# Minibinder mutations against a winged helix regulator

The target is a winged helix family transcriptional regulator from Flavobacteriaceae.

Target sequence: MSNNNIYSNEVVFCNLKVDINKKKFFVDSKEVKLPKKEFKIIKLLISNPEKVFERKEIFDVVWGNDVIVGERTLDVHIRKLRKKIGGDYIRTIKGVGYALV

Starting binder: SLAAELNKYSVDVLAEAGDKVIADAVKTKSEAERKKILKDWADIKHAIREGDGEDSGSVVYDFLKELGIDVEAFAAEVKKVAAARNQ

Computed backbone of the complex, before any changes:
């Protein structure tokens, strides 16, 4: 029983939490409603803190391989997500992508 | 603030007003610059239409400011477009 606890329904980083099964996001233990794309982005970033997710990887995971997505579209969703989570958690690595730090 | 006041308007109003001010602004740009601005603008519109509508005025405001476009002129165009749609 104990070894199965490494597969968690919740992912926590600082005051941020994602409930995977319920598809809910929390800041300071209070639920923050996120549109579908913003939720998918934070779910991806929080899965591996400090990792720089390249823009192509984010596009592929969040929008899928069969969707044409303009470069600036991601930046707008990141901006809106940043406003909702506060702090400086999401770092831009110019020309490369984004990381949760 | 002006950016915050613009958040009161619908995405459709912001997009129409943005189309007008950007079309005028690109007249003085090189072909390469015009293509990039128009592509970026299409991406901005796609993103604000895809989301929950929140902060859309601020998103457009900041994009236009980045381009050096007179944001007061944009705000005036937004009010004009909104008025025309309510009449």
């Amino acid at each position: 029983m104990s070894n199965n606890n490494i597969y968690s329904n919740e992912v926590v980083f600082c005051n941020l939490k994602v409930d995977i099964n319920k598809k809910k996001f929390f800041v300071d233990s209070k639920e923050v409603k996120l549109p579908k794309k913003e939720f998918k982005i934070i779910k991806l970033l929080i899965s591996n803190p400090e990792k720089v997710f390249e823009r192509k990887e984010i596009f592929d995971v969040v929008w899928g391989n069969d969707v044409i997505v303009g470069e600036r579209t991601l930046d707008v969703h990141i901006r809106k997500l940043r406003k909702k989570i506060g702090g400086d958690y999401i770092r831009t690595i110019k020309g490369v992508g984004y990381a949760l730090v | 603030s002006l950016a915050a006041e613009l958040n009161k308007y619908s995405v459709d109003v912001l997009a129409e007003a943005g189309d007008k001010v950007i079309a005028d602004a690109v007249k003085t740009k090189s072909e390469a610059e015009r293509k990039k601005i128009l592509k970026d603008w299409a991406d901005i519109k796609h993103a604000i239409r895809e989301g929950d509508g929140e902060d859309s005025g601020s998103v457009v405001y900041d994009f236009l400011k980045e381009l050096g476009i007179d944001v007061e002129a944009f705000a005036a165009e937004v009010k004009k477009v909104a008025a025309a749609r309510n009449q």

All structures and outcomes here are computed predictions, not measurements.

## Histidine in place of Asp43

Can histidine serve at binder position 43, in helix 3? The predicted effect is negative. Aspartate hydrogen-bonds to the backbone of target Glu71 and Arg72. Histidine adds packing on target Val69 but loses those bonds, which probably matter more.

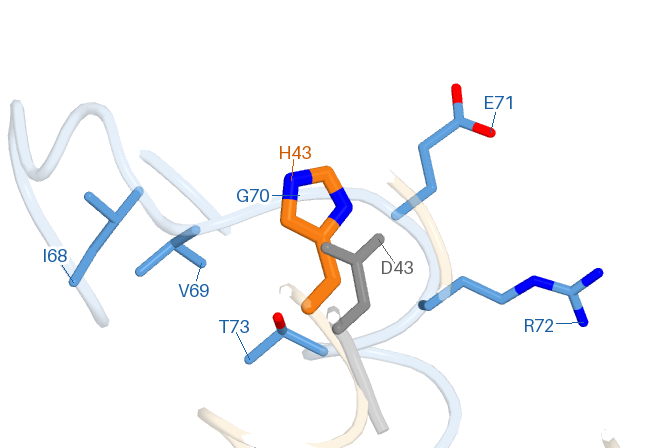
Histidine (orange) in place of Asp43 (gray), with target Val69, Glu71 and Arg72 (blue). Only one of the repeated predictions is pictured each time, with dashes for its possible hydrogen bonds; a bond that most other predictions lack is treated as absent in the text.

## Tyrosine in place of Glu50

How does tyrosine fare further along that helix? It is predicted to be severely damaging, and the binder cannot be placed reliably. Glutamate pairs with target Lys37 and hydrogen-bonds to target Trp63 and His77, a network that a bulky, neutral ring probably cannot reproduce.

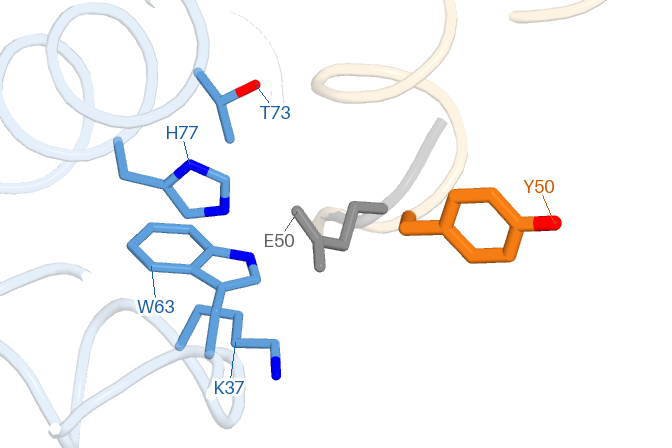
Tyrosine in place of Glu50, with target Lys37, Trp63 and His77.

## Asparagine in place of Glu50, lysine in place of Val59, histidine in place of Glu66

What if these three change together? The result is far inferior by the score, with no dependable pose. Two acids lose their salt bridges, and a positive charge replaces a valine packed on target Val76 and Arg79. Any of these could be responsible.

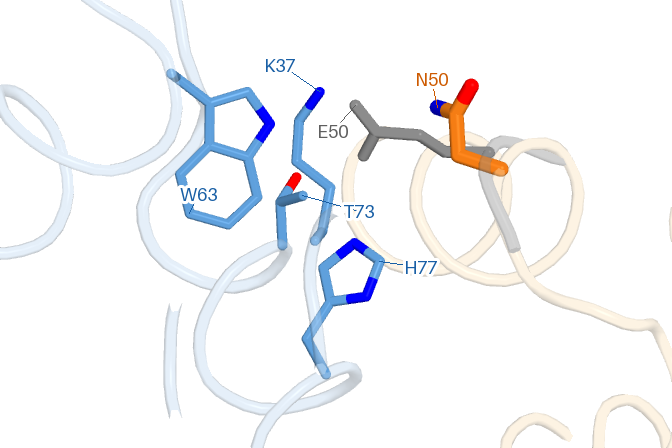
Asparagine in place of Glu50, overlaid on the earlier pose, with target Lys37, Trp63 and His77.

## Glutamate in place of Asp62

Does a longer acid suit helix 4? This mutation is predicted to strengthen binding, and the variant becomes the incumbent. The salt bridge to target Arg79 persists, while packing on it and binder Ser58's hydrogen bond to it disappear. These contacts do not explain the gain, though glutamate generally suits helices better.

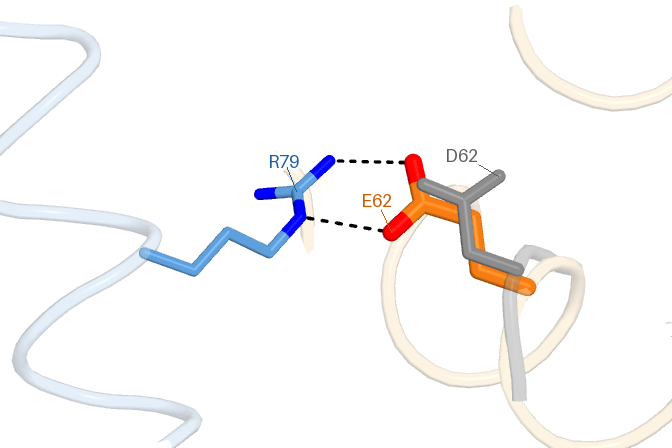
Glutamate in place of Asp62, with target Arg79.

## Alanine in place of Glu50

Is a small side chain enough at position 50? Alanine is predicted to be highly deleterious, leaving the binding mode uncertain. It cannot hydrogen-bond to target Trp63 and His77. Since large and small replacements both fare badly, glutamate's reach and polar tip appear to be what count.

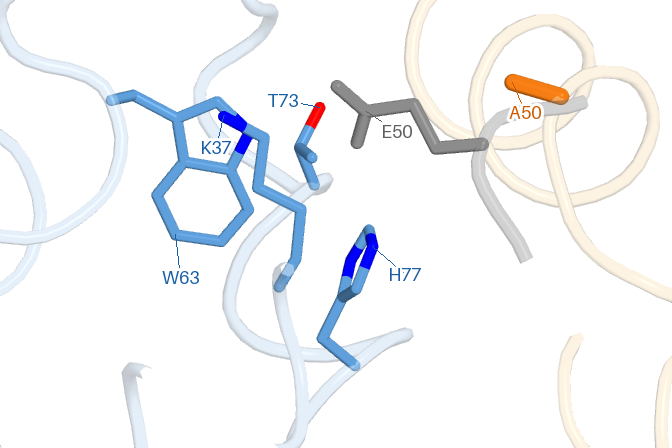
Alanine in place of Glu50, with target Lys37, Trp63 and His77.

## Glycine in place of Asp55

What happens when this loop residue loses its side chain? Binding is predicted to weaken. Salt bridges to target Arg79 and Lys83 vanish, as does binder Asp52's bridge to target Lys80. New contacts nearby, including one between binder Glu54 and target Lys84, apparently do not compensate.

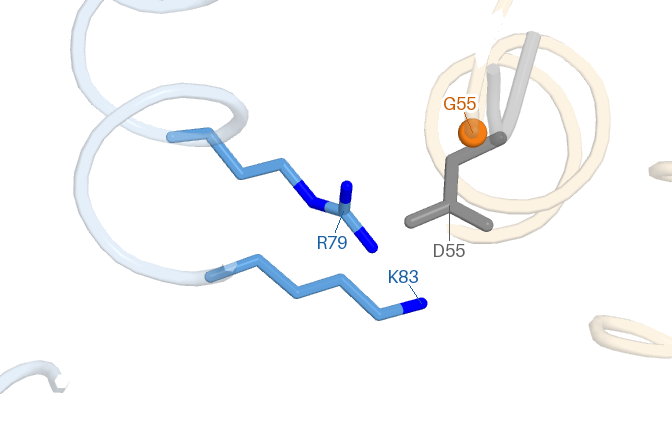
Glycine in place of Asp55, with target Arg79 and Lys83.

## Tyrosine in place of Ser56

How does a ring fare at the start of helix 4? The predicted effect is strongly positive, making this the incumbent. Serine has no consistent target contact, whereas tyrosine packs on target Lys80, plausibly covering the nonpolar stem of that side chain. Meanwhile, binder Asp55 lets go of target Lys83.

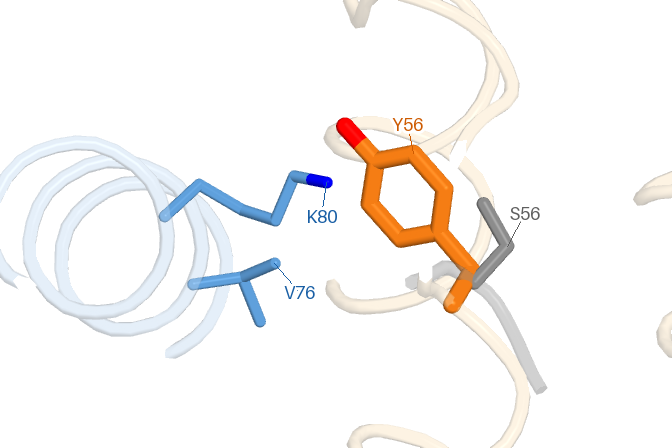
Tyrosine in place of Ser56, with target Val76 and Lys80.

## Asparagine in place of Ala47

Can position 47 in helix 3 take a polar amide? The mutation is predicted to be very damaging, and no convincing complex emerges. Alanine nestles against target Thr73, Val76 and His77, where there is probably little room for more.

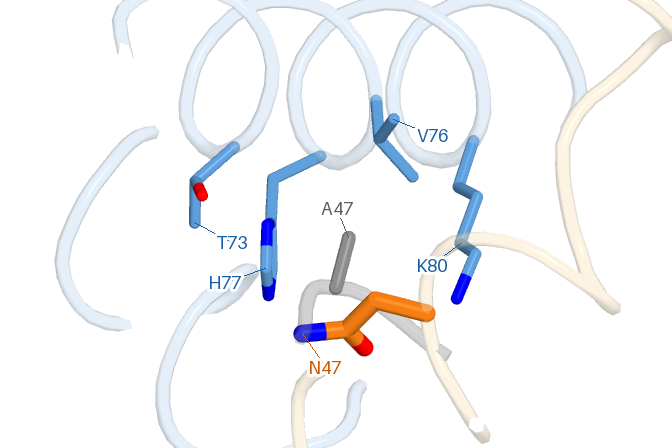
Asparagine in place of Ala47, with target Thr73, Val76 and His77.

## Leucine in place of Ala47, tyrosine in place of Asp52, histidine in place of Glu62

What do three bulkier residues do? Together they are predicted to weaken binding greatly, and the pose becomes unreliable. Leucine may crowd alanine's niche, and tyrosine forfeits the loop's salt bridges to target Lys80 and Lys84. Glu62 only grazes target Arg79 in this incumbent, but the three effects cannot be separated.

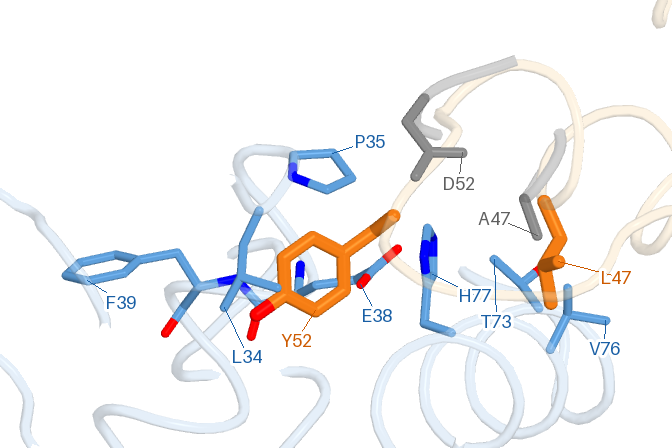
Tyrosine in place of Asp52 and leucine in place of Ala47, overlaid on the earlier pose, with target Pro35, Glu38 and Val76.

## Glycine in place of Asp55, alongside Tyr56

What does this mutation do with Tyr56 next door? It is predicted to be neutral, and the incumbent stays. Asp55 now only brushes target Lys80, as does glycine, so there seems little to lose. A mutation's cost can depend on its neighbours.

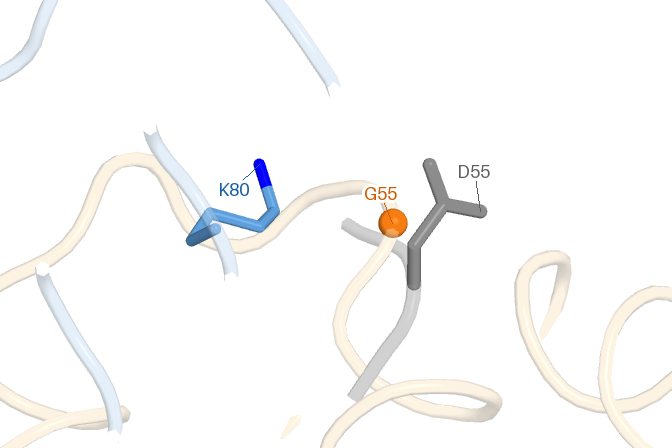
Glycine in place of Asp55, with target Lys80.

## Lysine in place of Ile44, tyrosine in place of Asp52, threonine in place of Val59

How does this trio fare? Its predicted effect is strongly negative, with no trustworthy placement of the binder. Lysine puts a positive charge where isoleucine packs on target Arg72, Asp52's salt bridges go, and threonine brings a hydroxyl to the contact with target Val76. No single culprit is isolated.

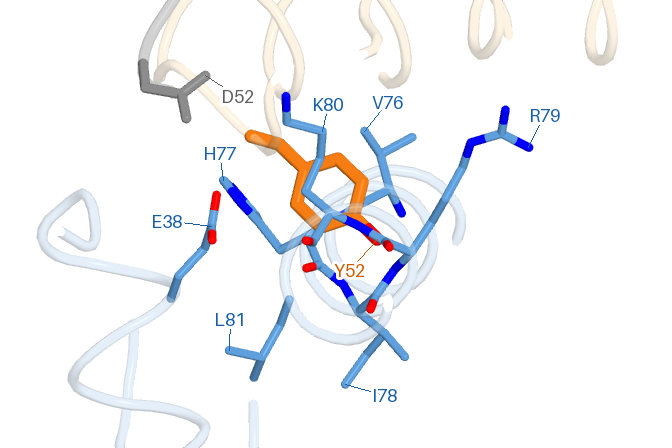
Tyrosine in place of Asp52, overlaid on the earlier pose, with target Glu38 and Lys80.

## Glutamate in place of Leu2, tyrosine in place of His46, tyrosine in place of Phe63

What comes of two tyrosines and an acid? The variant is far inferior by the score. Position 2 makes no steady target contact, and Tyr46 keeps histidine's packing on target Thr73. Binder Tyr63 even adds packing and a hydrogen bond to the backbone of target Asp75. Binder Asp52 loses its bridge to target Lys80, but the contacts do not clearly explain so large a drop.

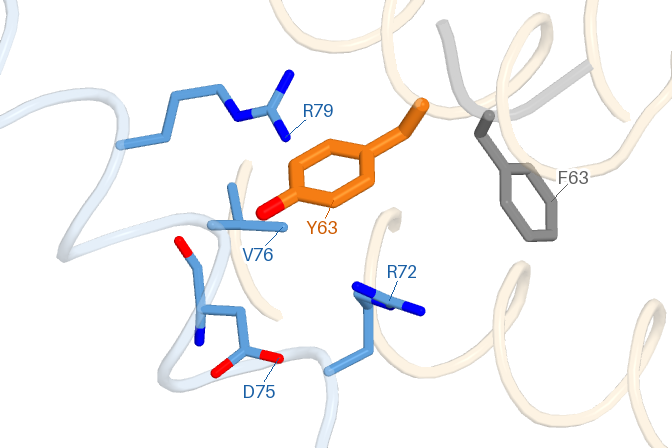
Tyrosine in place of Phe63, with target Arg72, Asp75, Val76 and Arg79.

## Alanine in place of Gly51

Does one methyl group matter in the loop after helix 3? It is predicted to be highly deleterious, leaving the pose unresolved. Glycine makes only glancing contact with target Pro35, so contacts explain little. The turn may need a backbone shape that glycine adopts more easily.

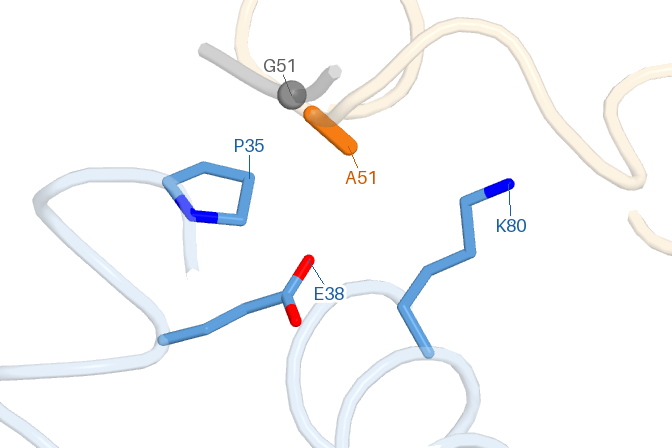
Alanine in place of Gly51, with target Pro35, Glu38 and Lys80.

## Valine in place of Asp55, valine in place of Ser58, alanine in place of Phe63

What about three small nonpolar residues? Binding is predicted to weaken sharply, without a reliable pose. Asp55 has little contact to give up, but Ser58's hydrogen bond to target Arg79 and Phe63's packing on target Arg72 are both removed. Their shares of the loss are unknown.

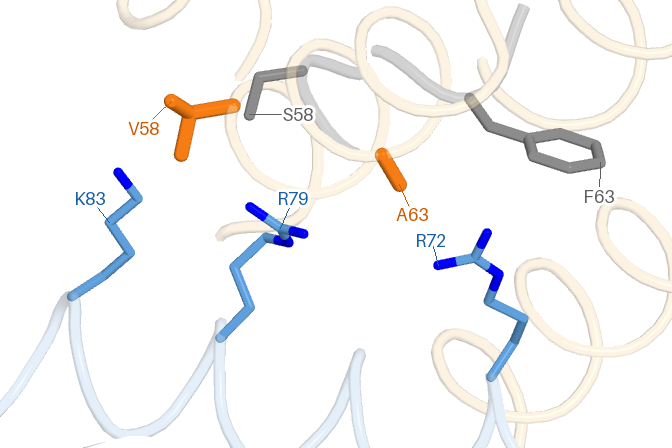
Valine in place of Ser58 and alanine in place of Phe63, with target Arg72, Arg79 and Lys83.

## Aspartate in place of Ser58

What does another acid do in helix 4? It is predicted to be tolerated, with no real change, so the incumbent stands. A hydrogen bond to target Arg79 gives way to salt bridges with target Arg79 and Lys83, while binder Val59 stops packing on that arginine. The changes may cancel, and exposed salt bridges often add little.

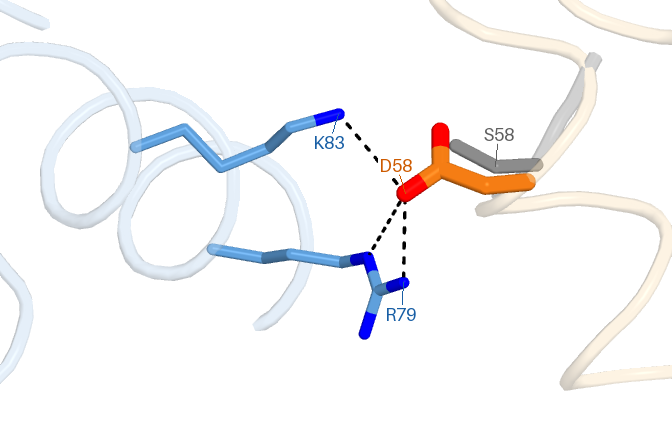
Aspartate in place of Ser58, with target Arg79 and Lys83.

## Isoleucine in place of Ala15, isoleucine in place of His46, glycine in place of Asp55

How do two isoleucines combine with the loop glycine? The set is predicted to be beneficial and becomes the incumbent. Ile15, in helix 2, has no steady target contact, and Ile46 touches target Thr73 less than histidine does. Packing shifts elsewhere, with binder Ile44 moving onto target Val76 and binder Val59 onto target Lys80. Gly55 alone is neutral, which hints at a role for the isoleucines, but neither is tested separately.

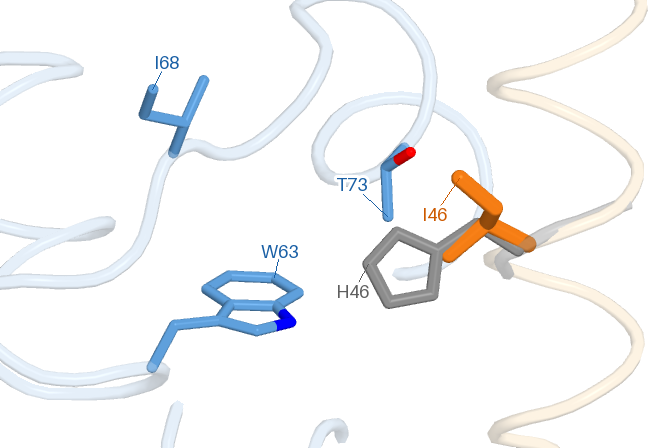
Isoleucine in place of His46, with target Trp63, Ile68 and Thr73.

## Arginine in place of Ala47

Can a long, flexible side chain work at position 47? The predicted effect is strongly negative, and the binder finds no convincing position. Like asparagine and leucine, arginine is probably too large for the space against target Thr73, Val76 and His77.

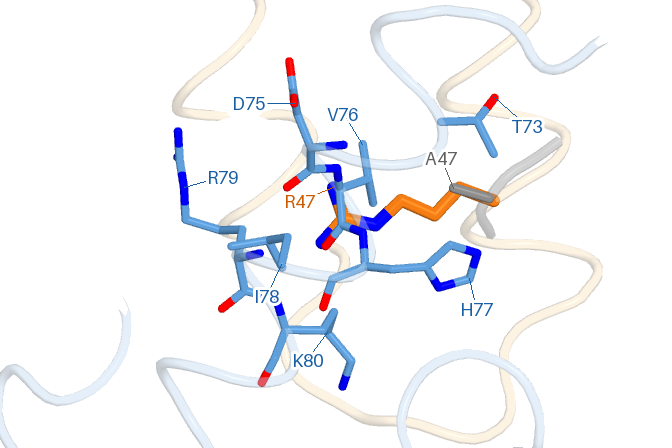
Arginine in place of Ala47, overlaid on the earlier pose, with target Thr73, Val76 and His77.

## Lysine in place of Phe63

Can lysine stand in for this ring in helix 4? It is predicted to be severely damaging, with the pose left in doubt. Phenylalanine lies across target Arg72, Asp75, Val76 and Arg79. Lysine lacks that broad face and may be repelled by the arginines.

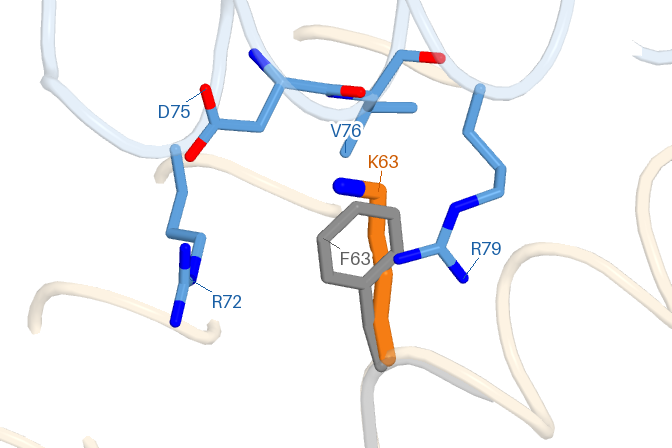
Lysine in place of Phe63, overlaid on the earlier pose, with target Arg72, Asp75, Val76 and Arg79.

## Tyrosine in place of Asp43

How does a larger ring fare at position 43? It is inferior by the score. Like histidine, tyrosine reaches target Val69 but gives up the hydrogen bonds to the backbone of target Glu71 and Arg72. Both results suggest that a compact carboxylate suits this spot.

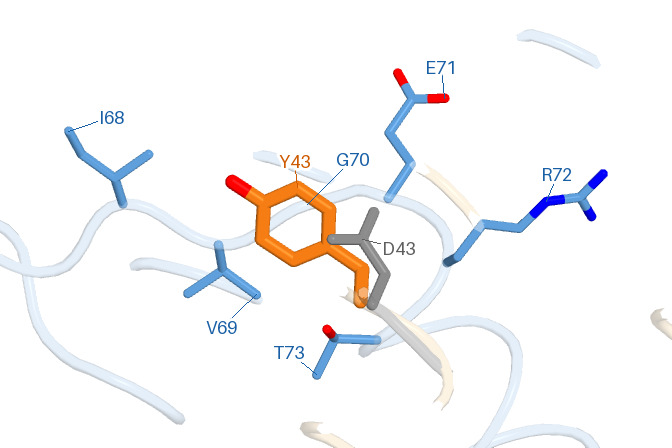
Tyrosine in place of Asp43, with target Val69, Glu71 and Arg72.

## The best design

The best design carries Ile15, Ile46, Gly55, Tyr56 and Glu62. It is far superior to the start by the score, and its interface is predicted with confidence.

Its sequence: SLAAELNKYSVDVLIEAGDKVIADAVKTKSEAERKKILKDWADIKIAIREGDGEGYGSVVYEFLKELGIDVEAFAAEVKKVAAARNQ

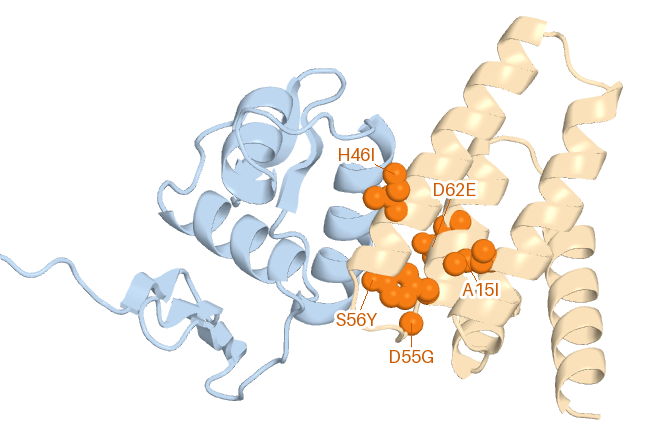
The final complex, with the target pale blue, the binder pale orange and side chains that differ from the start as orange spheres.

## What this target wants

The predictions favor an acidic binder face with closely fitted packing. Binder Asp43 should hydrogen-bond to the backbone of target Glu71 and Arg72, and binder Glu50 to target Trp63 and His77. Binder Asp40, Asp52, Glu62 and Glu66 meet the positive charges of target Arg72, Arg79, Lys80, Lys83 and Lys84, although an extra acid at 58 brings no predicted gain.

For packing, the predictions favor tyrosine at binder position 56 against target Lys80 and phenylalanine at 63 across target Val76 and the nearby arginines, supported by binder Ile44 and Val59. They favor keeping the binder's small Ala47 and Gly51, and avoiding rings at 43, any loss of Glu50, and lysine at 63.